Substitutions in a minibinder against a DUF3768 protein

The target was a DUF3768 domain-containing protein from Alphaproteobacteria, possibly a single domain of the full protein. Its binding site comprised a strand available for backbone pairing and the neighboring loops and helices.

Target sequence: MTSREDVLVIRRLNDELRQKCRDGRVLITQGVLSLPQDLIRKVLTAIEAFDTFTPDNDPYGEHDFGSVKVDGTLVFWKIDYYDRTMEAGSPDPSDPDVTTRVLTIMLAEEY

Starting binder, 86 residues: MLEIDTNSFTLKLKTEFGIEIEFVAENEEQLIQGLRVFFLLIAMSMTPEEQIEFLEEVLEEGEDFSEKIKSVIRERIEELKRELAQ

A model of the two together, with the target as the first chain:
Amino acid sequence: MTSREDVLVIRRLNDELRQKCRDGRVLITQGVLSLPQDLIRKVLTAIEAFDTFTPDNDPYGEHDFGSVKVDGTLVFWKIDYYDRTMEAGSPDPSDPDVTTRVLTIMLAEEY
Amino acid sequence: MLEIDTNSFTLKLKTEFGIEIEFVAENEEQLIQGLRVFFLLIAMSMTPEEQIEFLEEVLEEGEDFSEKIKSVIRERIEELKRELAQ
Repeated sequence: MTSREDVLVIRRLNDELRQKCRDGRVLITQGVLSLPQDLIRKVLTAIEAFDTFTPDNDPYGEHDFGSVKVDGTLVFWKIDYYDRTMEAGSPDPSDPDVTTRVLTIMLAEEY
Repeated sequence: MLEIDTNSFTLKLKTEFGIEIEFVAENEEQLIQGLRVFFLLIAMSMTPEEQIEFLEEVLEEGEDFSEKIKSVIRERIEELKRELAQ
């Protein structure tokens, strides 16, 4: 079980990637790239502003998944933790020196 | 650094601020759309002055980019300069 202190660190790192586009990798799927440009802009703004985490949708408090619905289009975003070689999961997601943090933005049907 | 592969329509973007962005497009129109998404993403962490400096370096290093790609990048730089002049 991840400690509460570790969870708060993980949450902070995830929020910084999502809100500030820092220290990670961002993947945008072809489905999202196929949307009209104004809709993509609104989606990215909605993901940056996302704050509706609940015990049901974020039970571990890490802020690593969410959804936004913009103009009738449902988009998911998700942060995964890999080791620095991207061959396996991170040995310690709270330690950025051993973690590659990946934010993926995708249509709901691509999830 | 901006890498563009026109045969596979792959766009890979890496900044000095520890962010890596990769798009794989189906055609050149989507590739340009991905480039515009890159402009939105760097604006989250860079001032307009920083964005102009970065994009000018991208143009200098991307001599082999298509004229269409270069035009999109130049247009963004001019847009940023106009915002600063207000």

All structures and outcomes described here were predicted computationally, and none was tested experimentally.

In the starting model, binder G18, E20 and E22 made backbone hydrogen bonds with target D23, G24 and V26, joining the binder's second strand to the target strand. The binder's first helix laid V37, L40, L41 and M44 against a surface that included target C21, I40 and L44. Each mutant was built from and compared with the best design so far, called the reference.

The E20N, L41S mutant was a far poorer predicted binder. Binder E20 had formed a salt bridge with target R25, and binder L41 had rested against target C21 and L44. The mutant could not be placed reliably on the target, so its contacts were unknown. Loss of the charge, the hydrophobic side chain or both could have been responsible. The starting design remained the reference.

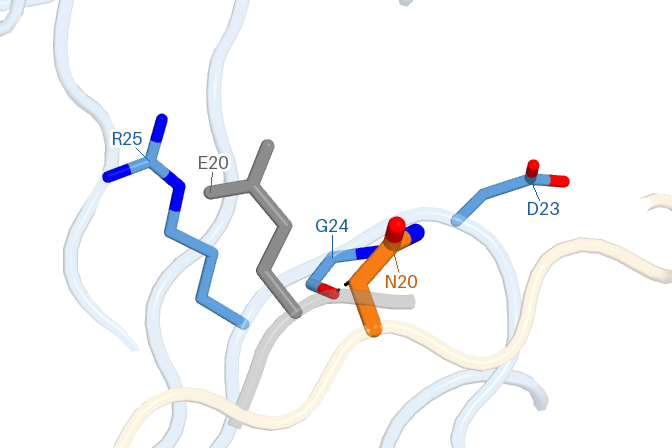
E20N beside target D23, G24 and R25, with the old side chain in gray, the new one in orange and target residues in blue. In every panel, a dashed line is a polar contact in that particular model; the discussion ignores those that don't recur across predictions.

F9G was predicted to be beneficial and was carried forward. Neither phenylalanine nor glycine at this binder loop position kept a contact with the target, so the interface did not explain the gain.

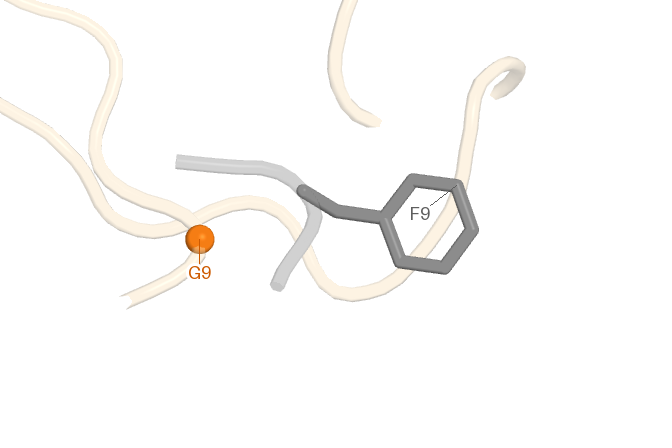
F9G, with no target residue near enough to be drawn.

Together, Q33K and V37A in the first helix were predicted to stabilize the complex. Binder Q33 had hydrogen bonded to the backbone of target L33 and L35. Lysine kept the bond to L35 and lay against target Q37 and I40, while alanine at binder position 37 only grazed the I40 that valine had packed against. The long lysine chain may have covered that hydrophobic surface in valine's place, although the two effects were not separated. Both substitutions entered the reference.

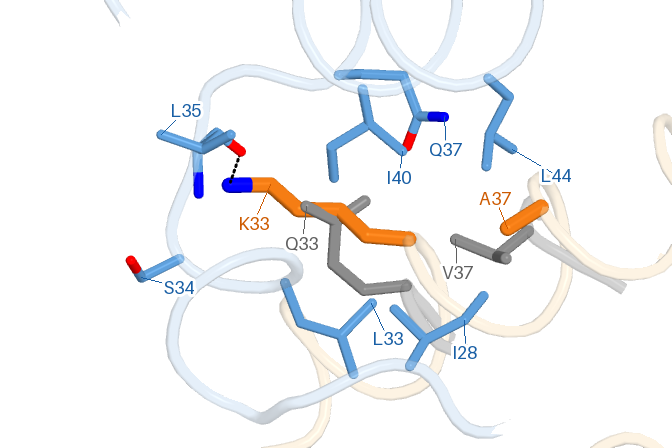
Q33K and V37A among target residues including L33, L35, Q37 and I40.

The combination of N7E, F17Y and F65W was predicted to be neutral and was not kept. All three lay in binder loops. Positions 7 and 65 had no persistent target contact, and either ring at position 17 only brushed target D23. A few contacts shifted elsewhere without evident net effect.

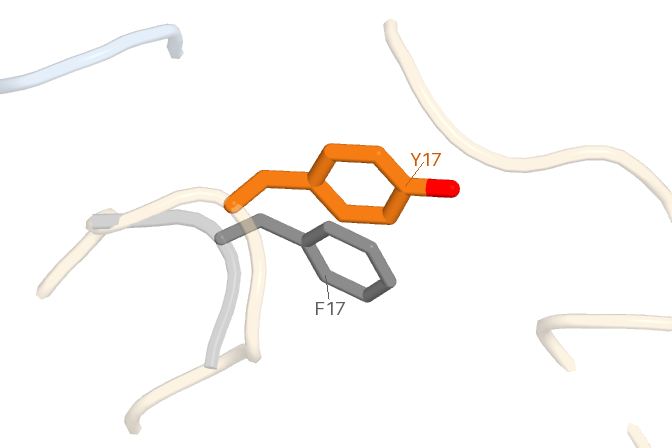
F17Y, with no target residue within drawing distance.

E26A with M44L gave a better predicted binder, which became the reference. In a binder loop, alanine gave up most of the glutamate's contact with target Q30. In the first helix, leucine retained methionine's contacts with target K20 and E48 and exchanged target C21 for Q19. Next to it, binder S45 gained a hydrogen bond to the backbone of target K20. Leucine plausibly suited the aliphatic stems of these polar side chains, but either substitution could have supplied the gain.

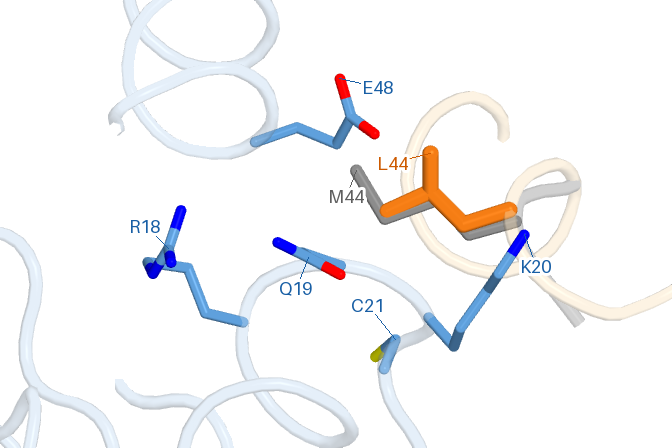
M44L with target R18, Q19, K20, C21 and E48.

T15A, E20Q and V58A were jointly predicted to boost binding, and all were retained. Glutamine at binder position 20 preserved the strand pairing and the packing against target R25, but not the salt bridge. Binder E22 formed a salt bridge with R25 instead, suggesting that one acidic partner on this strand was enough. Binder positions 15, in the first strand, and 58, in the second helix, had no lasting target contact, though indirect contributions remained possible.

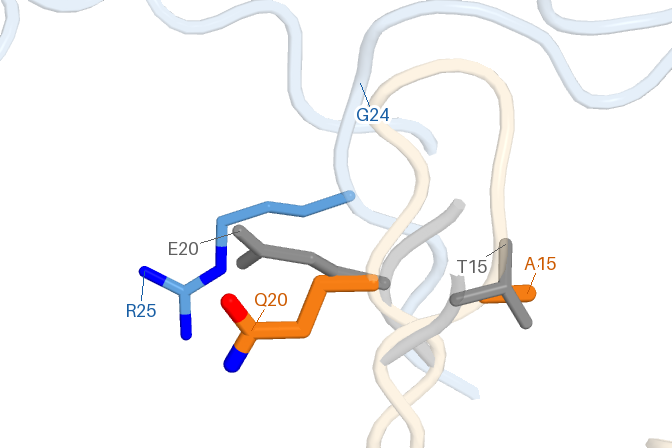
E20Q and T15A, shown with target G24 and R25.

The V24N, A25N, L44Q mutant was computed to be strongly unfavorable and was discarded. In the loop after the binder's second strand, a backbone hydrogen bond to target Q30 moved from position 24 to 25. Binder Q44 still met target K20 and E48 but lacked the contact with target C21 that leucine had in the reference. Binder I21 also lost target C21 and V26, although binder L41 gained them. A polar amide may have fitted poorly beside this hydrophobic patch, but the loop changes could also have mattered.

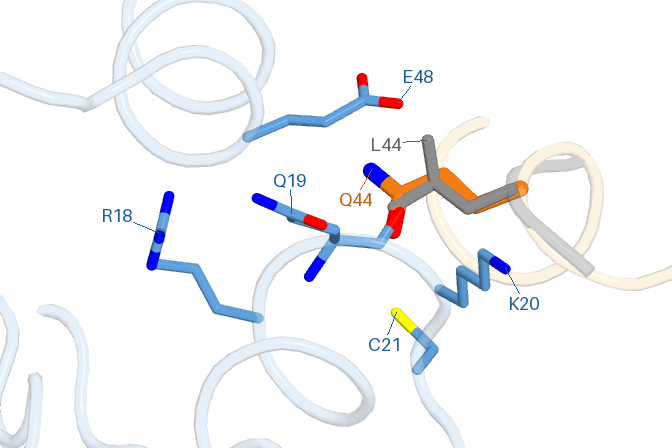
L44Q with target R18, Q19, K20, C21 and E48.

Combining E22K, V24I and L41A was predicted to diminish binding sharply, so the reference stood. Binder K22 kept the backbone bonds to target V26 and I28, but placed a positive charge near target R25 where there had been a salt bridge. Binder I24 lost the backbone hydrogen bond to target Q30. Binder A41 packed against target C21, which leucine had touched only lightly in the reference. Charge repulsion was a likely contributor, though it was not tested alone.

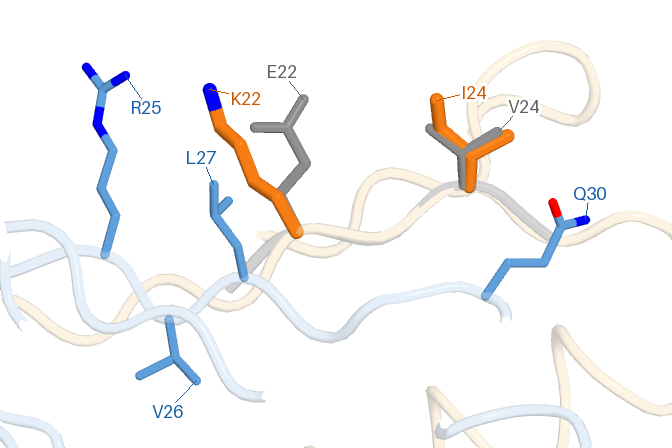
E22K and V24I alongside target R25, V26, L27 and Q30.

A26L and K33Y were predicted to destabilize the complex severely and were dropped. Binder L26 restored packing against target Q30. Binder Y33, however, lay against target Q37 and lost lysine's contacts with target L33 and I40, along with its hydrogen bond to the target L35 backbone. The rigid ring perhaps could not reproduce the fit of a flexible chain with a hydrogen bond donor at its tip.

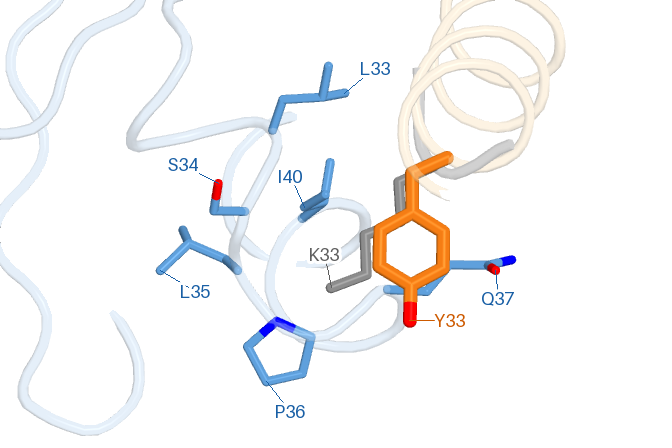
K33Y near target L33, L35, Q37 and I40.

N7E alone left predicted binding essentially unchanged and was not adopted. This was consistent with a binder loop position that made no steady contact with the target as either residue.

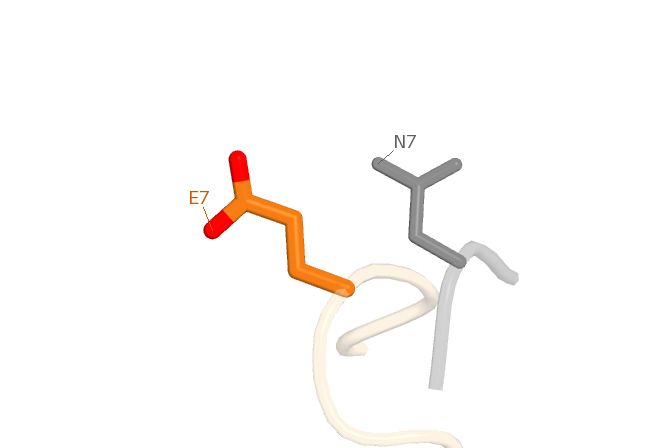
N7E, with no target residue close enough to appear.

The pair E22L and L41W was predicted to be highly deleterious, leaving the reference in place. Binder L22 maintained the strand pairing and the contact with target L27 but could not form the salt bridge with target R25. Binder W41 packed against target C21, V26 and L44 and reached target L103 and I105, while binder L44 lost target C21. The added packing did not yield a net gain. The missing charge, crowding by the large ring or both may have accounted for this.

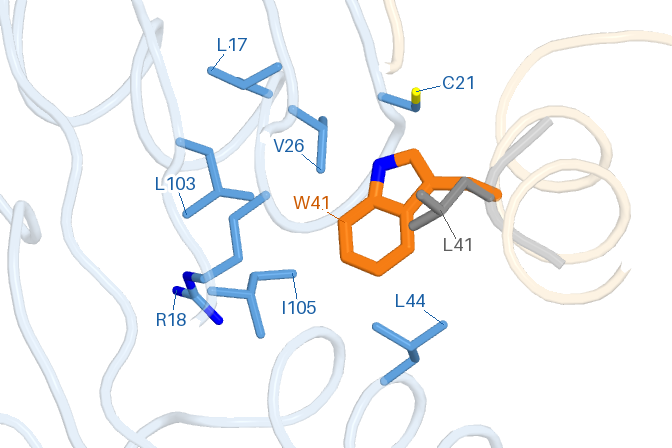
L41W among target residues including C21, V26, L44, L103 and I105.

F17Y, E28K and I73V together were computed to be favorable and were carried forward. Binder Y17 kept the backbone hydrogen bond to target D23 that phenylalanine had by then acquired, and added packing against target R22. Binder positions 28 and 73, in the first and third helices, made no sustained target contact. Aromatic rings often pack well against arginine, but F17Y had also been part of a neutral mutant on an earlier reference, so its share of the gain was uncertain.

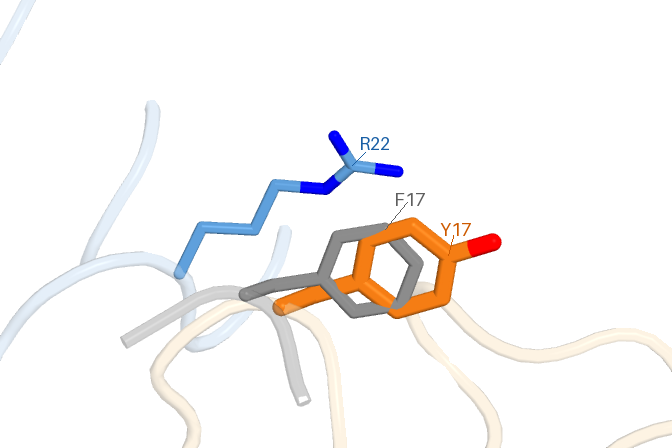
F17Y next to target R22.

With L40E and E83K, predicted binding stayed about the same, and neither was kept. In the first helix, binder L40 had contacted target R41 and L44. Glutamate retained only R41, with no salt bridge seen despite the opposite charges. Binder L41 picked up target L44, possibly compensating. Binder position 83, in the third helix, stayed out of the interface.

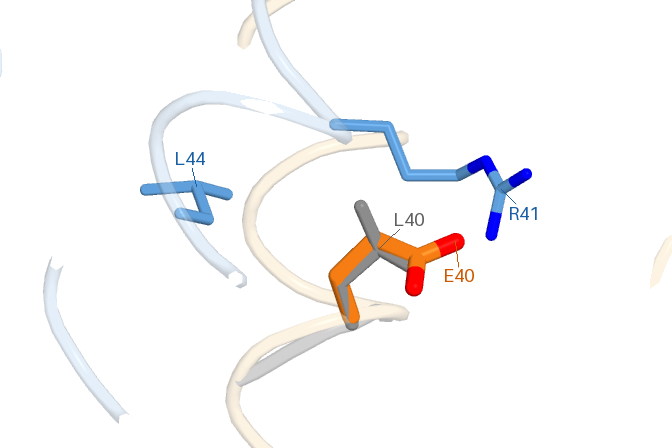
L40E with target R41 and L44.

Pairing K12I with L40E produced a poorer predicted binder, which was set aside. Binder E40 again lost target L44 as binder L41 gained it, and position 12 in the first strand had no regular target contact. This time binder V24 also lost its packing against target Q30, and binder L44 lost target Q19. The contrast with the preceding mutant suggested an influence of the accompanying substitution, which direct contacts did not explain.

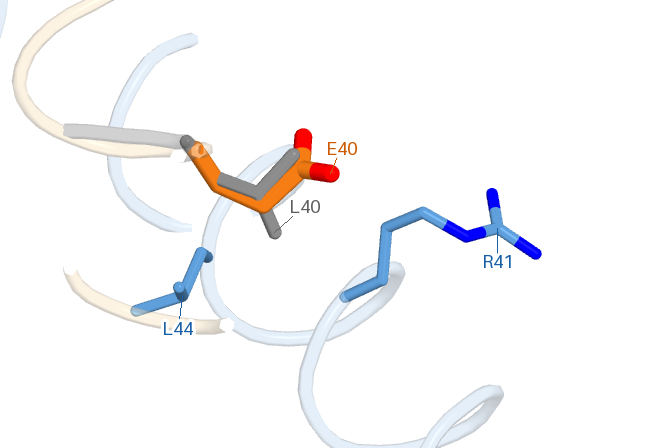
L40E beside target R41 and L44.

I19Q and L44N were predicted to diminish binding greatly and were not retained. On the second strand, binder Q19 still contacted target C21, as isoleucine had. Binder N44 only skimmed target Q19, K20 and E48, against which leucine had packed. Binder Y17 and G18 also lost their backbone bonds to target D23, and Y17 left target R22. Making both hydrophobic positions polar may have loosened this whole end of the interface.

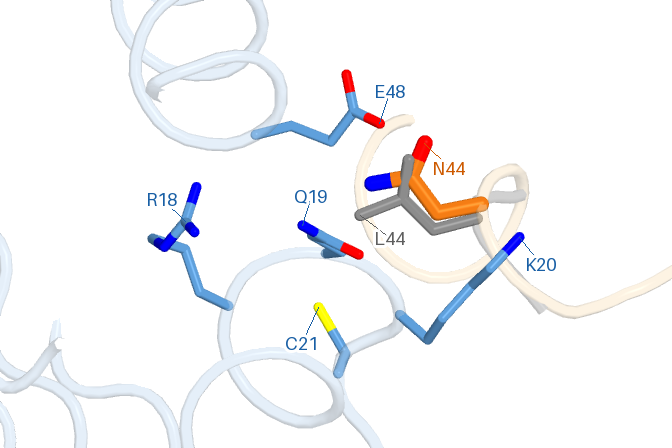
L44N with target R18, Q19, K20, C21 and E48.

The G18I, K33Y, S45R mutant was a much poorer predicted binder, and the reference was unchanged. No dependable bound arrangement emerged. Each replaced binder residue had made hydrogen bonds to the target: G18 to the D23 and G24 backbone, K33 to the L33 and L35 backbone, and S45 to R22 and the K20 backbone. Bulkier residues could have disrupted any of these, and isoleucine may have disfavored a loop conformation open to glycine.

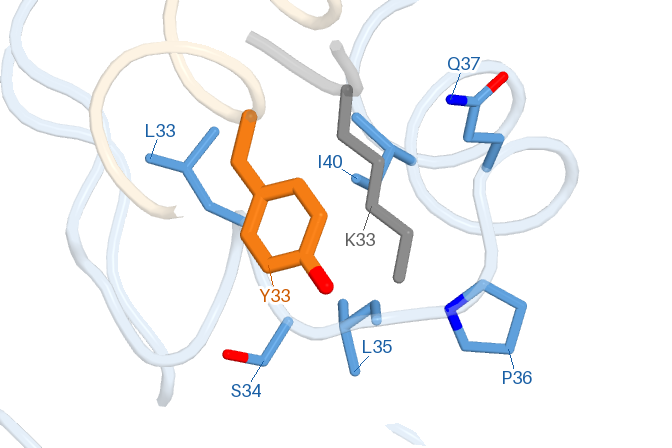
K33Y with target residues L33 through Q37 and I40.

The best design overall was the reference established by F17Y, E28K and I73V, which also carried F9G, T15A, E20Q, E26A, Q33K, V37A, M44L and V58A. It was a far better predicted binder than the start, and its interface was modelled with confidence.

Final sequence: MLEIDTNSGTLKLKAEYGIQIEFVAANKEQLIKGLRAFFLLIALSMTPEEQIEFLEEALEEGEDFSEKIKSVVRERIEELKRELAQ

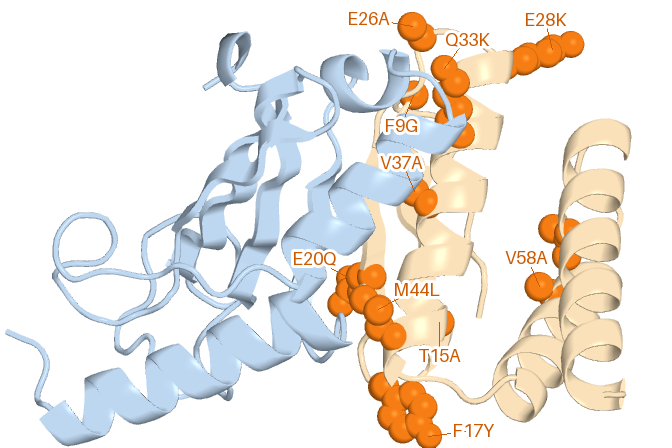
The whole final complex, with the target in pale blue, the binder in pale orange and side chains that differ from the start as orange spheres.

Against this target, the predictions favored a binder whose residues 17 to 22 paired their backbone with target D23 through I28. The preferred segment had an aromatic ring at 17 beside target R22, glycine at 18, hydrophobic residues at 19, 21 and the adjoining 23, and glutamate at 22 opposite target R25. With that glutamate present, neutral glutamine served at 20.

Along the binder's first helix, the predictions favored lysine at 33 to reach the backbone of target L33 and L35, accompanied by a small alanine at 37. Leucines at 40, 41 and 44 covered target C21, V26, L44 and nearby polar side chains, while serine at 45 supplied hydrogen bonds. Glutamate at 40 offered no predicted advantage. The changes to avoid, all inferred from mutants with several substitutions, were loss of the acid at 22, tyrosine at 33, much smaller or larger residues at 41, polar amides at 44 and, more tentatively, replacement of valine at 24 or added bulk at 18 and 45.